# Substitutions in a minibinder against a NUDIX hydrolase

The target is a NUDIX family hydrolase from Cuniculiplasma.

Target sequence: MVARNETAVSLLLSHGHLLLLKRRARPDDPWSGDMCFPGGFVKEGETPYKASLRELREETGIEEQFVYFQFEHKVFHPVRSSSINVHPFVYICEEMLTVNPDSEIERGGWYKLGSEVRAHDERMGDYIKWNGDIVWGLTFRIYDSLKNILYEMSINND

Starting binder: QTNKEALEELIDIVQEIAQFVSPSDIIEFLEDQAEESDGEFKELLEKVIELVKENGPDDVSAIIKILKKL

Here is the predicted structure of the unmutated complex.
């Protein structure tokens, strides 16, 4: 049965761009400025694959009939816990669809692959600057593991 | 594992998953942890959850602050 330790995220590509979201936060929130993939916990009776699509729809309004599954990447874990699983799923869609964020998402957008700038901070470690936004932590680790594949997919689909 | 160590581990987990789960999902996660716990640790989690719900927690920062006060 699904335990509250299974999560899924969606990496959605379109026209050489990756979809990223900023979760809504208060001005003094230490998480302010962080970008993330659409995603969340897997529900009871749900596969991680279905959870990734449900969360994509809930958080962005993008319906599953417009996205095309490519592959599932290897499972990731939080640094502090090996018991929580993050299942990354890679999708493409034909158009850079409009993001209609839910109440917990401040905004979403399409980030051009190759325009990101890698950076390093003594406290954050390696991270990415992308159009004035920050990608770090677990989101960065997942992206960095996949970026060469995503670049190749972008070239081959152009 | 002491109750303090278990709480510290829980805080670290919440901080990491907050990138891709909502505050409401984190509250549900805490409720599940409390349901699977017993004794003093369960009571601590139930008190945290009550405080979080009473204060209307719409963000992860508020949840983490409450957890750290225990």
């Amino acid at each position: 049965m699904v335990a509250r330790n299974e999560t899924a995220v969606s990496l959605l590509l379109s026209h050489g761009h990756l979809l990223l979201l900023k979760r809504r936060a208060r001005p003094d929130d230490p998480w302010s400025g962080d970008m993330c993939f659409p995603g969340g916990f897997v529900k009871e009776g749900e596969t991680p694959y279905k959870a990734s699509l449900r969360e994509l729809r809930e958080e962005t309004g993008i319906e599953e009939q417009f996205v095309y599954f490519q592959f599932e990447h290897k499972v990731f874990h939080p640094v502090r816990s090996s018991s929580i699983n993050v299942h990354p799923f890679v999708y493409i869609c034909e158009e850079m669809l409009t993001v209609n964020p839910d109440s917990e998402i401040e905004r979403g957008g399409w980030y051009k692959l190759g325009s990101e700038v890698r950076a390093h901070d003594e406290r954050m470690g390696d991270y990415i600057k992308w159009n004035g936004d920050i990608v770090w932590g677990l989101t960065f680790r997942i992206y960095d593991s996949l970026k060469n594949i995503l670049y190749e997919m972008s070239i081959n689909n152009d | 594992q002491t109750n303090k160590e278990a709480l510290e581990e829980l805080i670290d987990i919440v901080q990491e998953i907050a990138q891709f789960v909502s505050p409401s999902d984190i509250i549900e996660f805490l409720e599940d942890q409390a349901e699977e716990s017993d004794g003093e640790f369960k009571e601590l989690l139930e008190k945290v959850i009550e405080l979080v719900k009473e204060n209307g927690p719409d963000d992860v920062s508020a949840i983490i602050k409450i957890l750290k006060k225990l």

Every structure and outcome here is computed rather than measured.

## Design 1

Problem: Binder V21 rests on target G40 and F41, while binder S24 grazes target E104. How do V21→Q and S24→Y affect the modelled complex?

Solution: It is destabilised, with no reliable pose, so the starting binder remains the parent. Polar glutamine may suit the F41 surface poorly, or tyrosine may be too bulky.

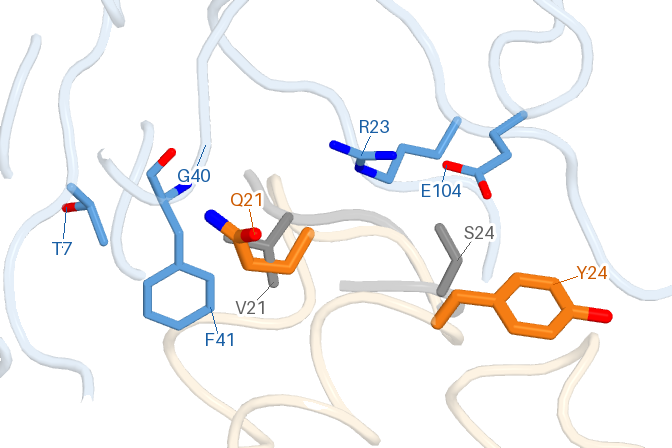
V21→Q and S24→Y near target G40, F41 and E104, with old side chains gray, new ones orange and target residues blue. In every panel, a dashed line is a polar contact in that particular model; only those that persist from model to model count as bonds in the text.

## Design 2

Problem: Binder A18 and S22 brush target R23, and S22 also skims target E104. Do A18→W and S22→Q sacrifice predicted binding strength?

Solution: Yes, and the parent stays. The binder's placement becomes uncertain, perhaps because larger side chains crowd R23.

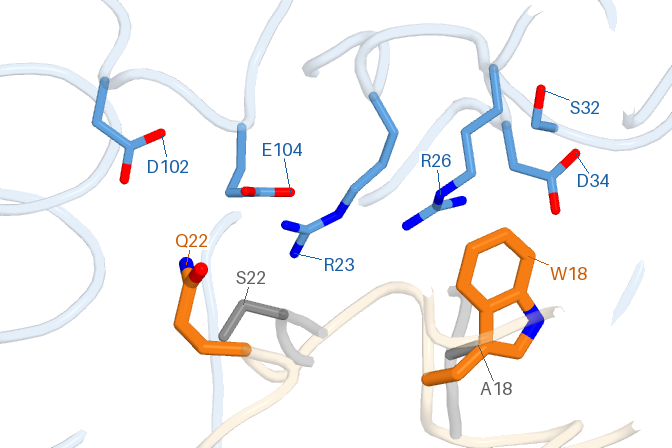
A18→W and S22→Q near target R23 and E104.

## Design 3

Problem: Binder I13, in helix 1, lies against target S81 and I84. Is I13→H likely to hurt the interaction?

Solution: Yes, it likely does, and it is dropped. No convincing pose emerges, suggesting that a polar ring is a poor substitute for this branched hydrocarbon.

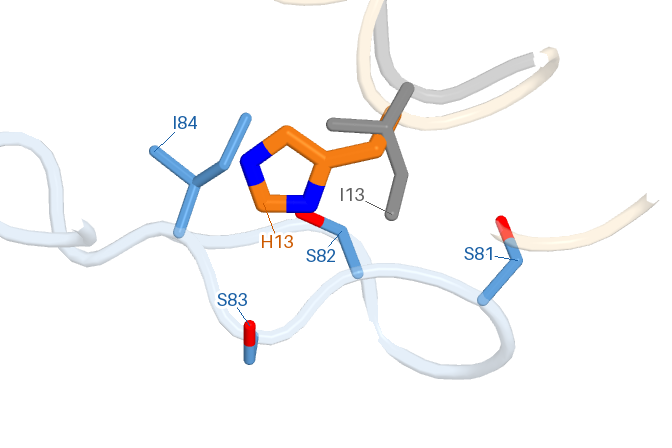
I13→H beside target S81 and I84.

## Design 4

Problem: Binder E16 touches target P78 and V79 and hydrogen-bonds to the V79 and R80 backbone. Binder F20 contacts target T7, V9, V86 and L138, and binder F29 meets target R4 and F41. Good or bad for predicted binding: E16→M, F20→Y and F29→V?

Solution: Bad, so the parent stays. Without a dependable pose, lost hydrogen bonds, a buried hydroxyl and reduced packing are all plausible causes.

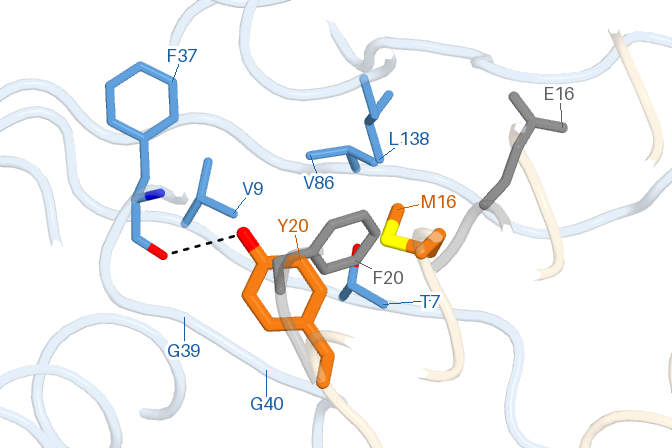
F20→Y and E16→M with target T7, V9, V86 and L138.

## Design 5

Problem: Binder S24 grazes target E104, and binder S61, in helix 4, touches target D29. Is predicted binding better after S24→T and S61→F, or not?

Solution: Not better; it is about the same, and the parent stays. T24 has no lasting contact, F61 leans on target R26, and binder D32 stops packing against target R4. These small changes may offset one another.

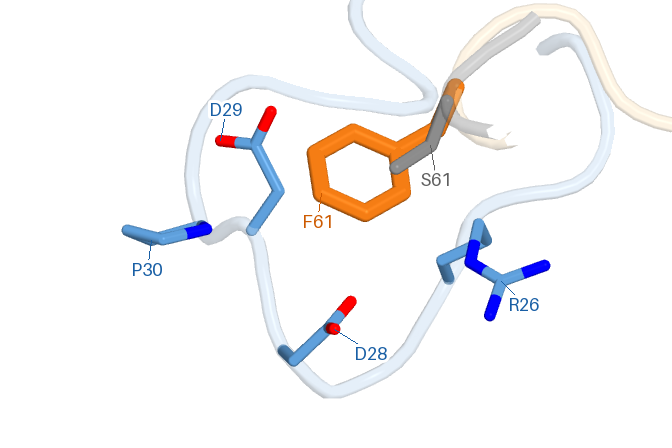
S61→F near target R26 and D29.

## Design 6

Problem: Binder F29, in helix 2, lies against target R4 and F41, while binder E36 and P57 make no lasting contact. Could F29→W, E36→L and P57→I tighten the predicted hold?

Solution: Yes, and this design becomes the parent. W29 spans target F41 and I84, L36 grazes target A3, and I57 still has no steady partner. Binder D32 trades packing on target R4 for A3 contact and a hydrogen bond to R4's backbone, while binder E35 reaches target M1. The larger ring may cover the hydrophobic patch better, though its contribution is not isolated.

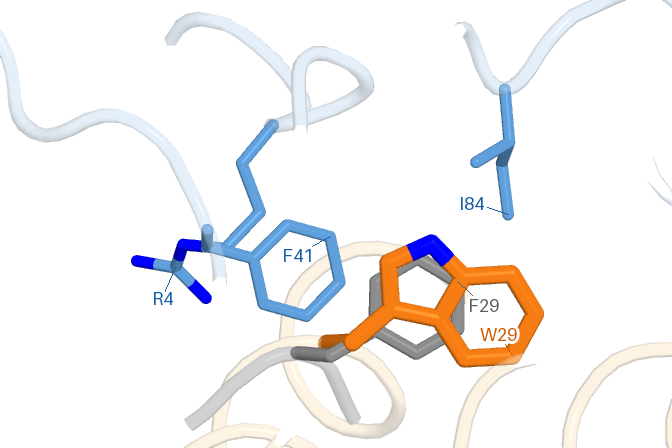
F29→W with target R4, F41 and I84.

## Design 7

Problem: Binder W29 covers target F41 and I84, and binder K65 forms a salt bridge with target D28. What do W29→Y and K65→H do to the modelled bound state?

Solution: They destabilise it and are discarded. Y29 keeps the same partners, but H65 loses the bridge, and binder E9 and E35 leave target R80 and M1 respectively. Either the smaller ring or the lost charge pair could be responsible.

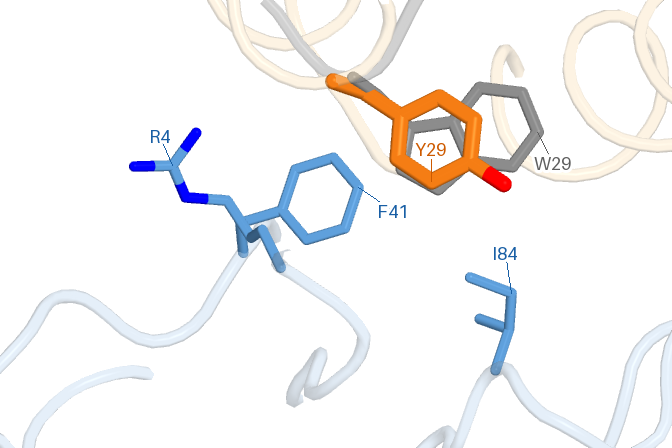
W29→Y with target R4, F41 and I84.

## Design 8

Problem: Binder F20 packs against target T7, V9, V86 and L138, its backbone hydrogen-bonding to target R23 and G40. Binder E28 forms a salt bridge with target R4. Do F20→A and E28→L cost predicted strength?

Solution: No, predicted strength improves, giving a new parent. A20 keeps only the G40 bond, while L28 packs against R4 and hydrogen-bonds to it through the binder backbone. Binder Q19 swaps its bond to target R23 for one to D34, and binder V21 reaches target T7. Removing the ring may let helix 1 settle better, but the leucine could also explain the gain.

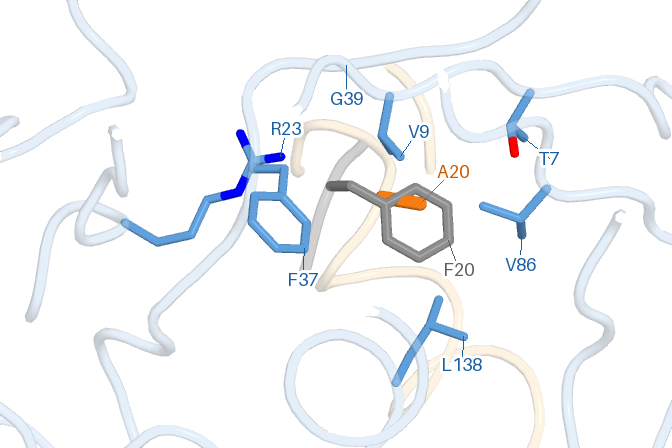
F20→A with target T7, V9, V86 and L138.

## Design 9

Problem: Binder E16 touches target P78 and L138, hydrogen-bonds to the V79 backbone and forms a salt bridge with R141. Would you expect E16→K to hurt the interaction?

Solution: Yes, it is predicted to hurt severely, and the parent stays. K16 merely rests on target P78 and V79, and binder D12 loses its salt bridge with target R80. Lysine can neither accept the backbone hydrogen bond nor pair with arginine, which probably explains the loss.

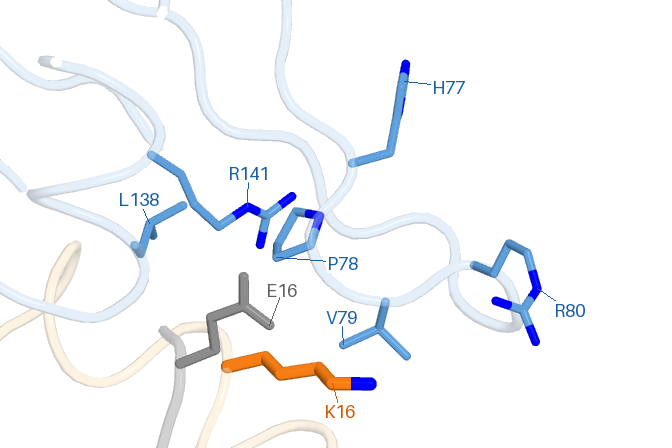
E16→K with target P78, V79, L138 and R141.

## Design 10

Problem: Binder E16 pairs with target R141, and binder V21, in a loop, sits against target T7, G40 and F41. Good or bad for modelled binding: E16→K with V21→K?

Solution: Very bad; both are dropped. No trustworthy pose appears. E16→K is damaging by itself, so any added cost of putting a charge beside F41 is unknown.

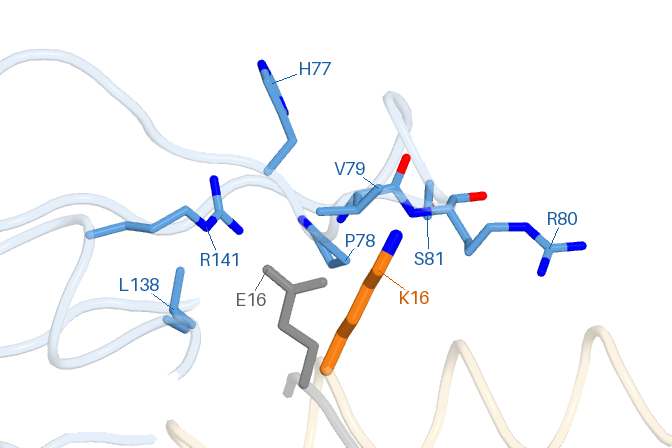
E16→K, laid onto the parent's pose, near target V79 and R141.

## Design 11

Problem: Binder Q33, in helix 2, only brushes target A3. Does predicted binding improve after Q33→F, or not?

Solution: It worsens, so the parent stays. F33 finds no steady partner, while binder E16 gains packing on target V79. The contacts do not explain the decline.

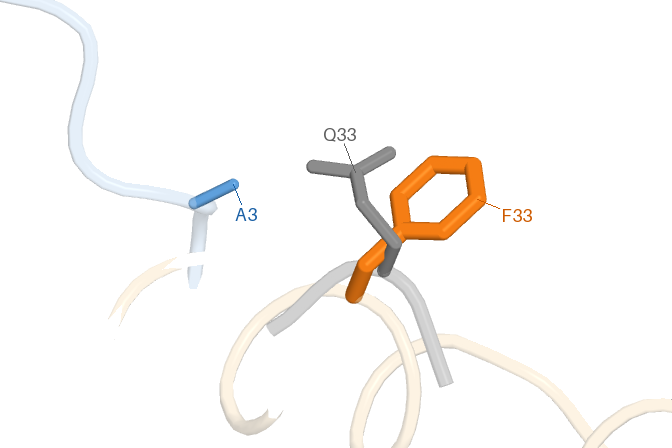
Q33→F near target A3.

## Design 12

Problem: Binder E16 bonds to target V79 and R141, and binder A18 skims target R23. Could E16→L and A18→D give a tighter predicted hold?

Solution: No, a far looser one, and the parent stays. The pose is unresolved. Losing the glutamate's carboxylate is a likely cause, although the new aspartate may contribute.

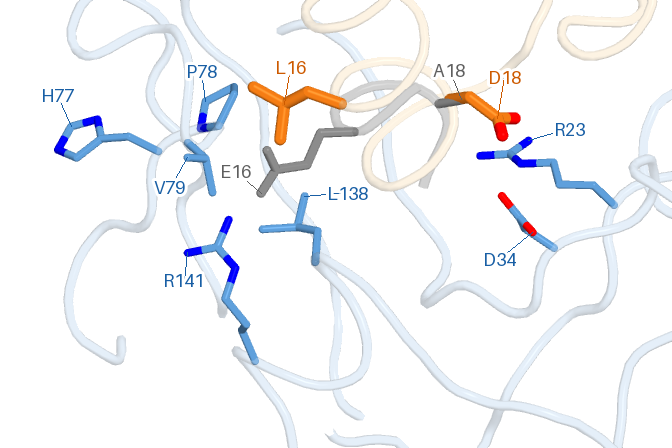
E16→L and A18→D, laid onto the parent's pose, near target R23, V79 and R141.

## Design 13

Problem: Binder E16 pairs with target R141, while binder L28 and E35 touch target R4 and M1 respectively. How would you characterise the modelled impact of E16→R, L28→A and E35→L?

Solution: The bound state is strongly destabilised, so none is kept. A28 and L35 retain their contacts, but R16 brings positive charge near R141, and binder D12 loses its bridge to target R80. The resemblance to E16→K points to charge reversal.

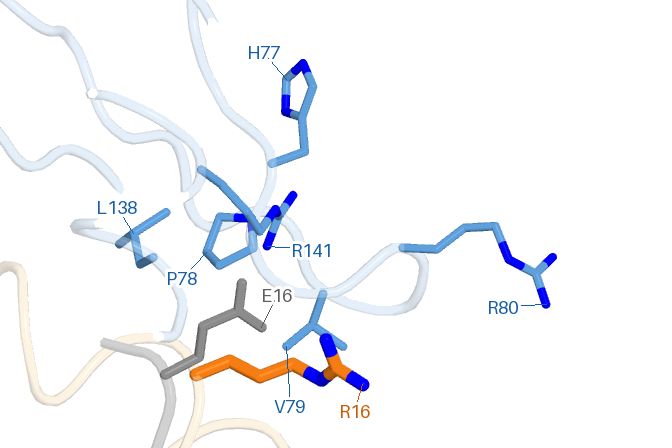
E16→R with target P78, V79, R80 and R141.

## Design 14

Problem: Binder D32 packs against target M1, A3 and R4, forming a salt bridge with R4 and a hydrogen bond to its backbone. Binder S61 hydrogen-bonds to target D29. Do D32→P and S61→V sacrifice predicted strength?

Solution: Yes, a great deal, and the parent stays. P32 loses R4 entirely, V61 only packs against D29, and binder L36 leaves M1 and A3. Proline removes the charge and may distort helix 2, making it the likelier cause, though it is not tested alone.

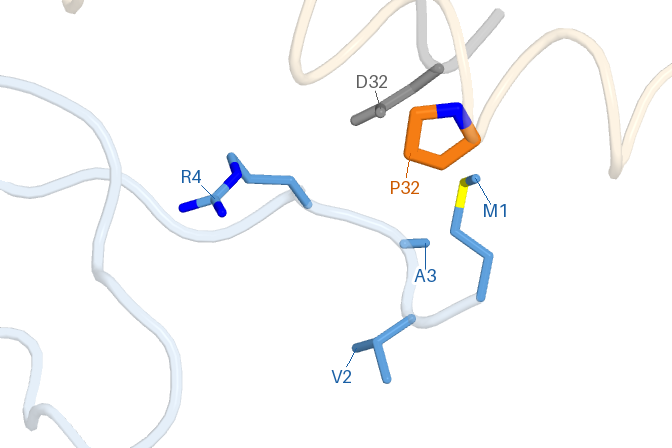
D32→P with target M1, A3 and R4.

## Design 15

Problem: Binder I17, in helix 1, contacts target P78 and I84. Is I17→L likely to harm the interaction?

Solution: No, it is predicted to help, and this becomes the parent. L17 lies against target F41 and I84. Binder E16 adds a hydrogen bond to target L138's backbone and binder A20 meets target V86, although binder Q19 loses its bond to target D34. Leucine's different branching probably fits this hydrophobic patch better.

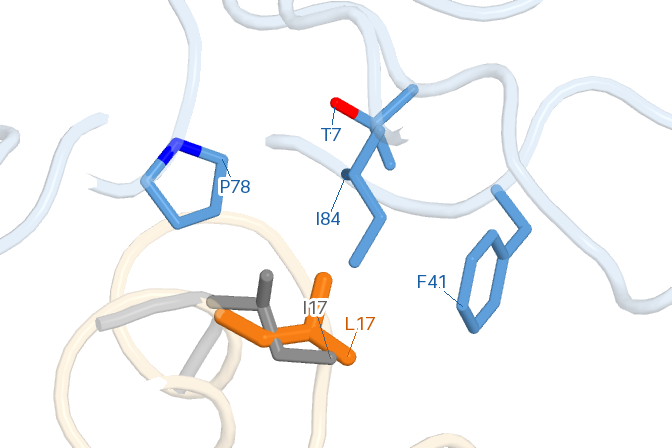
I17→L with target F41, P78 and I84.

## Design 16

Problem: Binder I13 now rests on target R80 and S81. Good or bad for predicted binding: I13→G?

Solution: Very bad, so isoleucine stays. G13 scarcely reaches target V79 and S81, and binder L28 loses its hydrogen bond to target R4. Glycine probably leaves a gap and loosens helix 1. Together with I13→H, this suggests a need for nonpolar bulk.

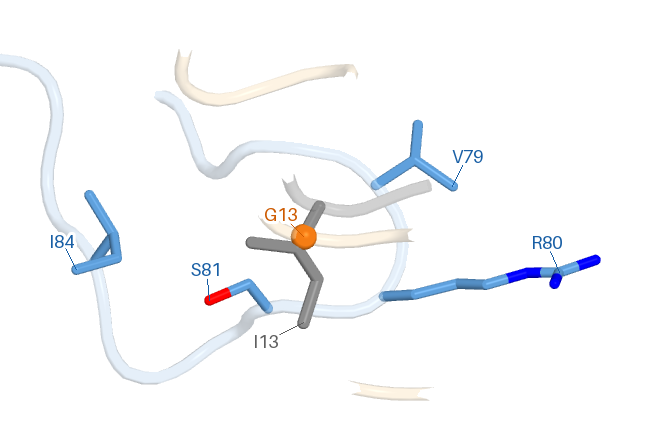
I13→G with target V79, R80 and S81.

## Design 17

Problem: Binder D25 touches target F41 and sits near the like-charged target E55. Binder D58 forms a salt bridge with target R24. Is predicted binding better after D25→E and D58→T, or not?

Solution: Better, yes, and both are kept. E25 packs against target G40 and F41 and hydrogen-bonds to F41's backbone, though it remains near E55. T58 has no steady contact. Glutamate's extra reach may outweigh the lost bridge, but neither substitution is tested alone.

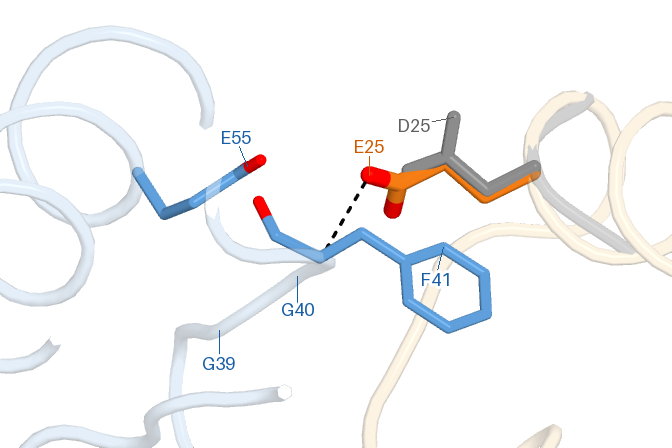
D25→E with target G40, F41 and E55.

## What the predictions favor

Design 17 is the best overall, with a confidently modelled interface and far better predicted binding than the start. It carries I17→L, F20→A, D25→E, E28→L, F29→W, E36→L, P57→I and D58→T.

Final binder: QTNKEALEELIDIVQELAQAVSPSEIILWLEDQAELSDGEFKELLEKVIELVKENGITDVSAIIKILKKL

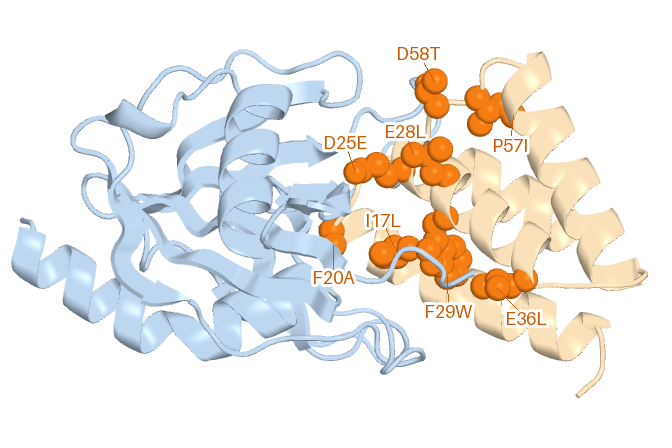
The final complex, with the target pale blue, the binder pale orange and side chains that differ from the start as orange spheres.

The predictions favor acidic binder residues facing the target's arginines: E16 at R141, D12 at R80 and D32 at R4. Of these, only E16 is tested alone. Binder Q19, never varied, supplies hydrogen bonds around target W136, L138 and T139.

Nonpolar side chains carry much of the rest. Binder I13 fits against target R80 and S81, binder L17 and W29 cover target F41 and I84, and binder V21 meets target T7, G40 and F41. With less certainty, the models favor a small residue at binder position 20, leucine at 28, and glutamate at 25 to reach target F41's backbone.

They disfavor positive charge at binder position 16, histidine or glycine at 13, phenylalanine at 33 and, probably, proline at 32.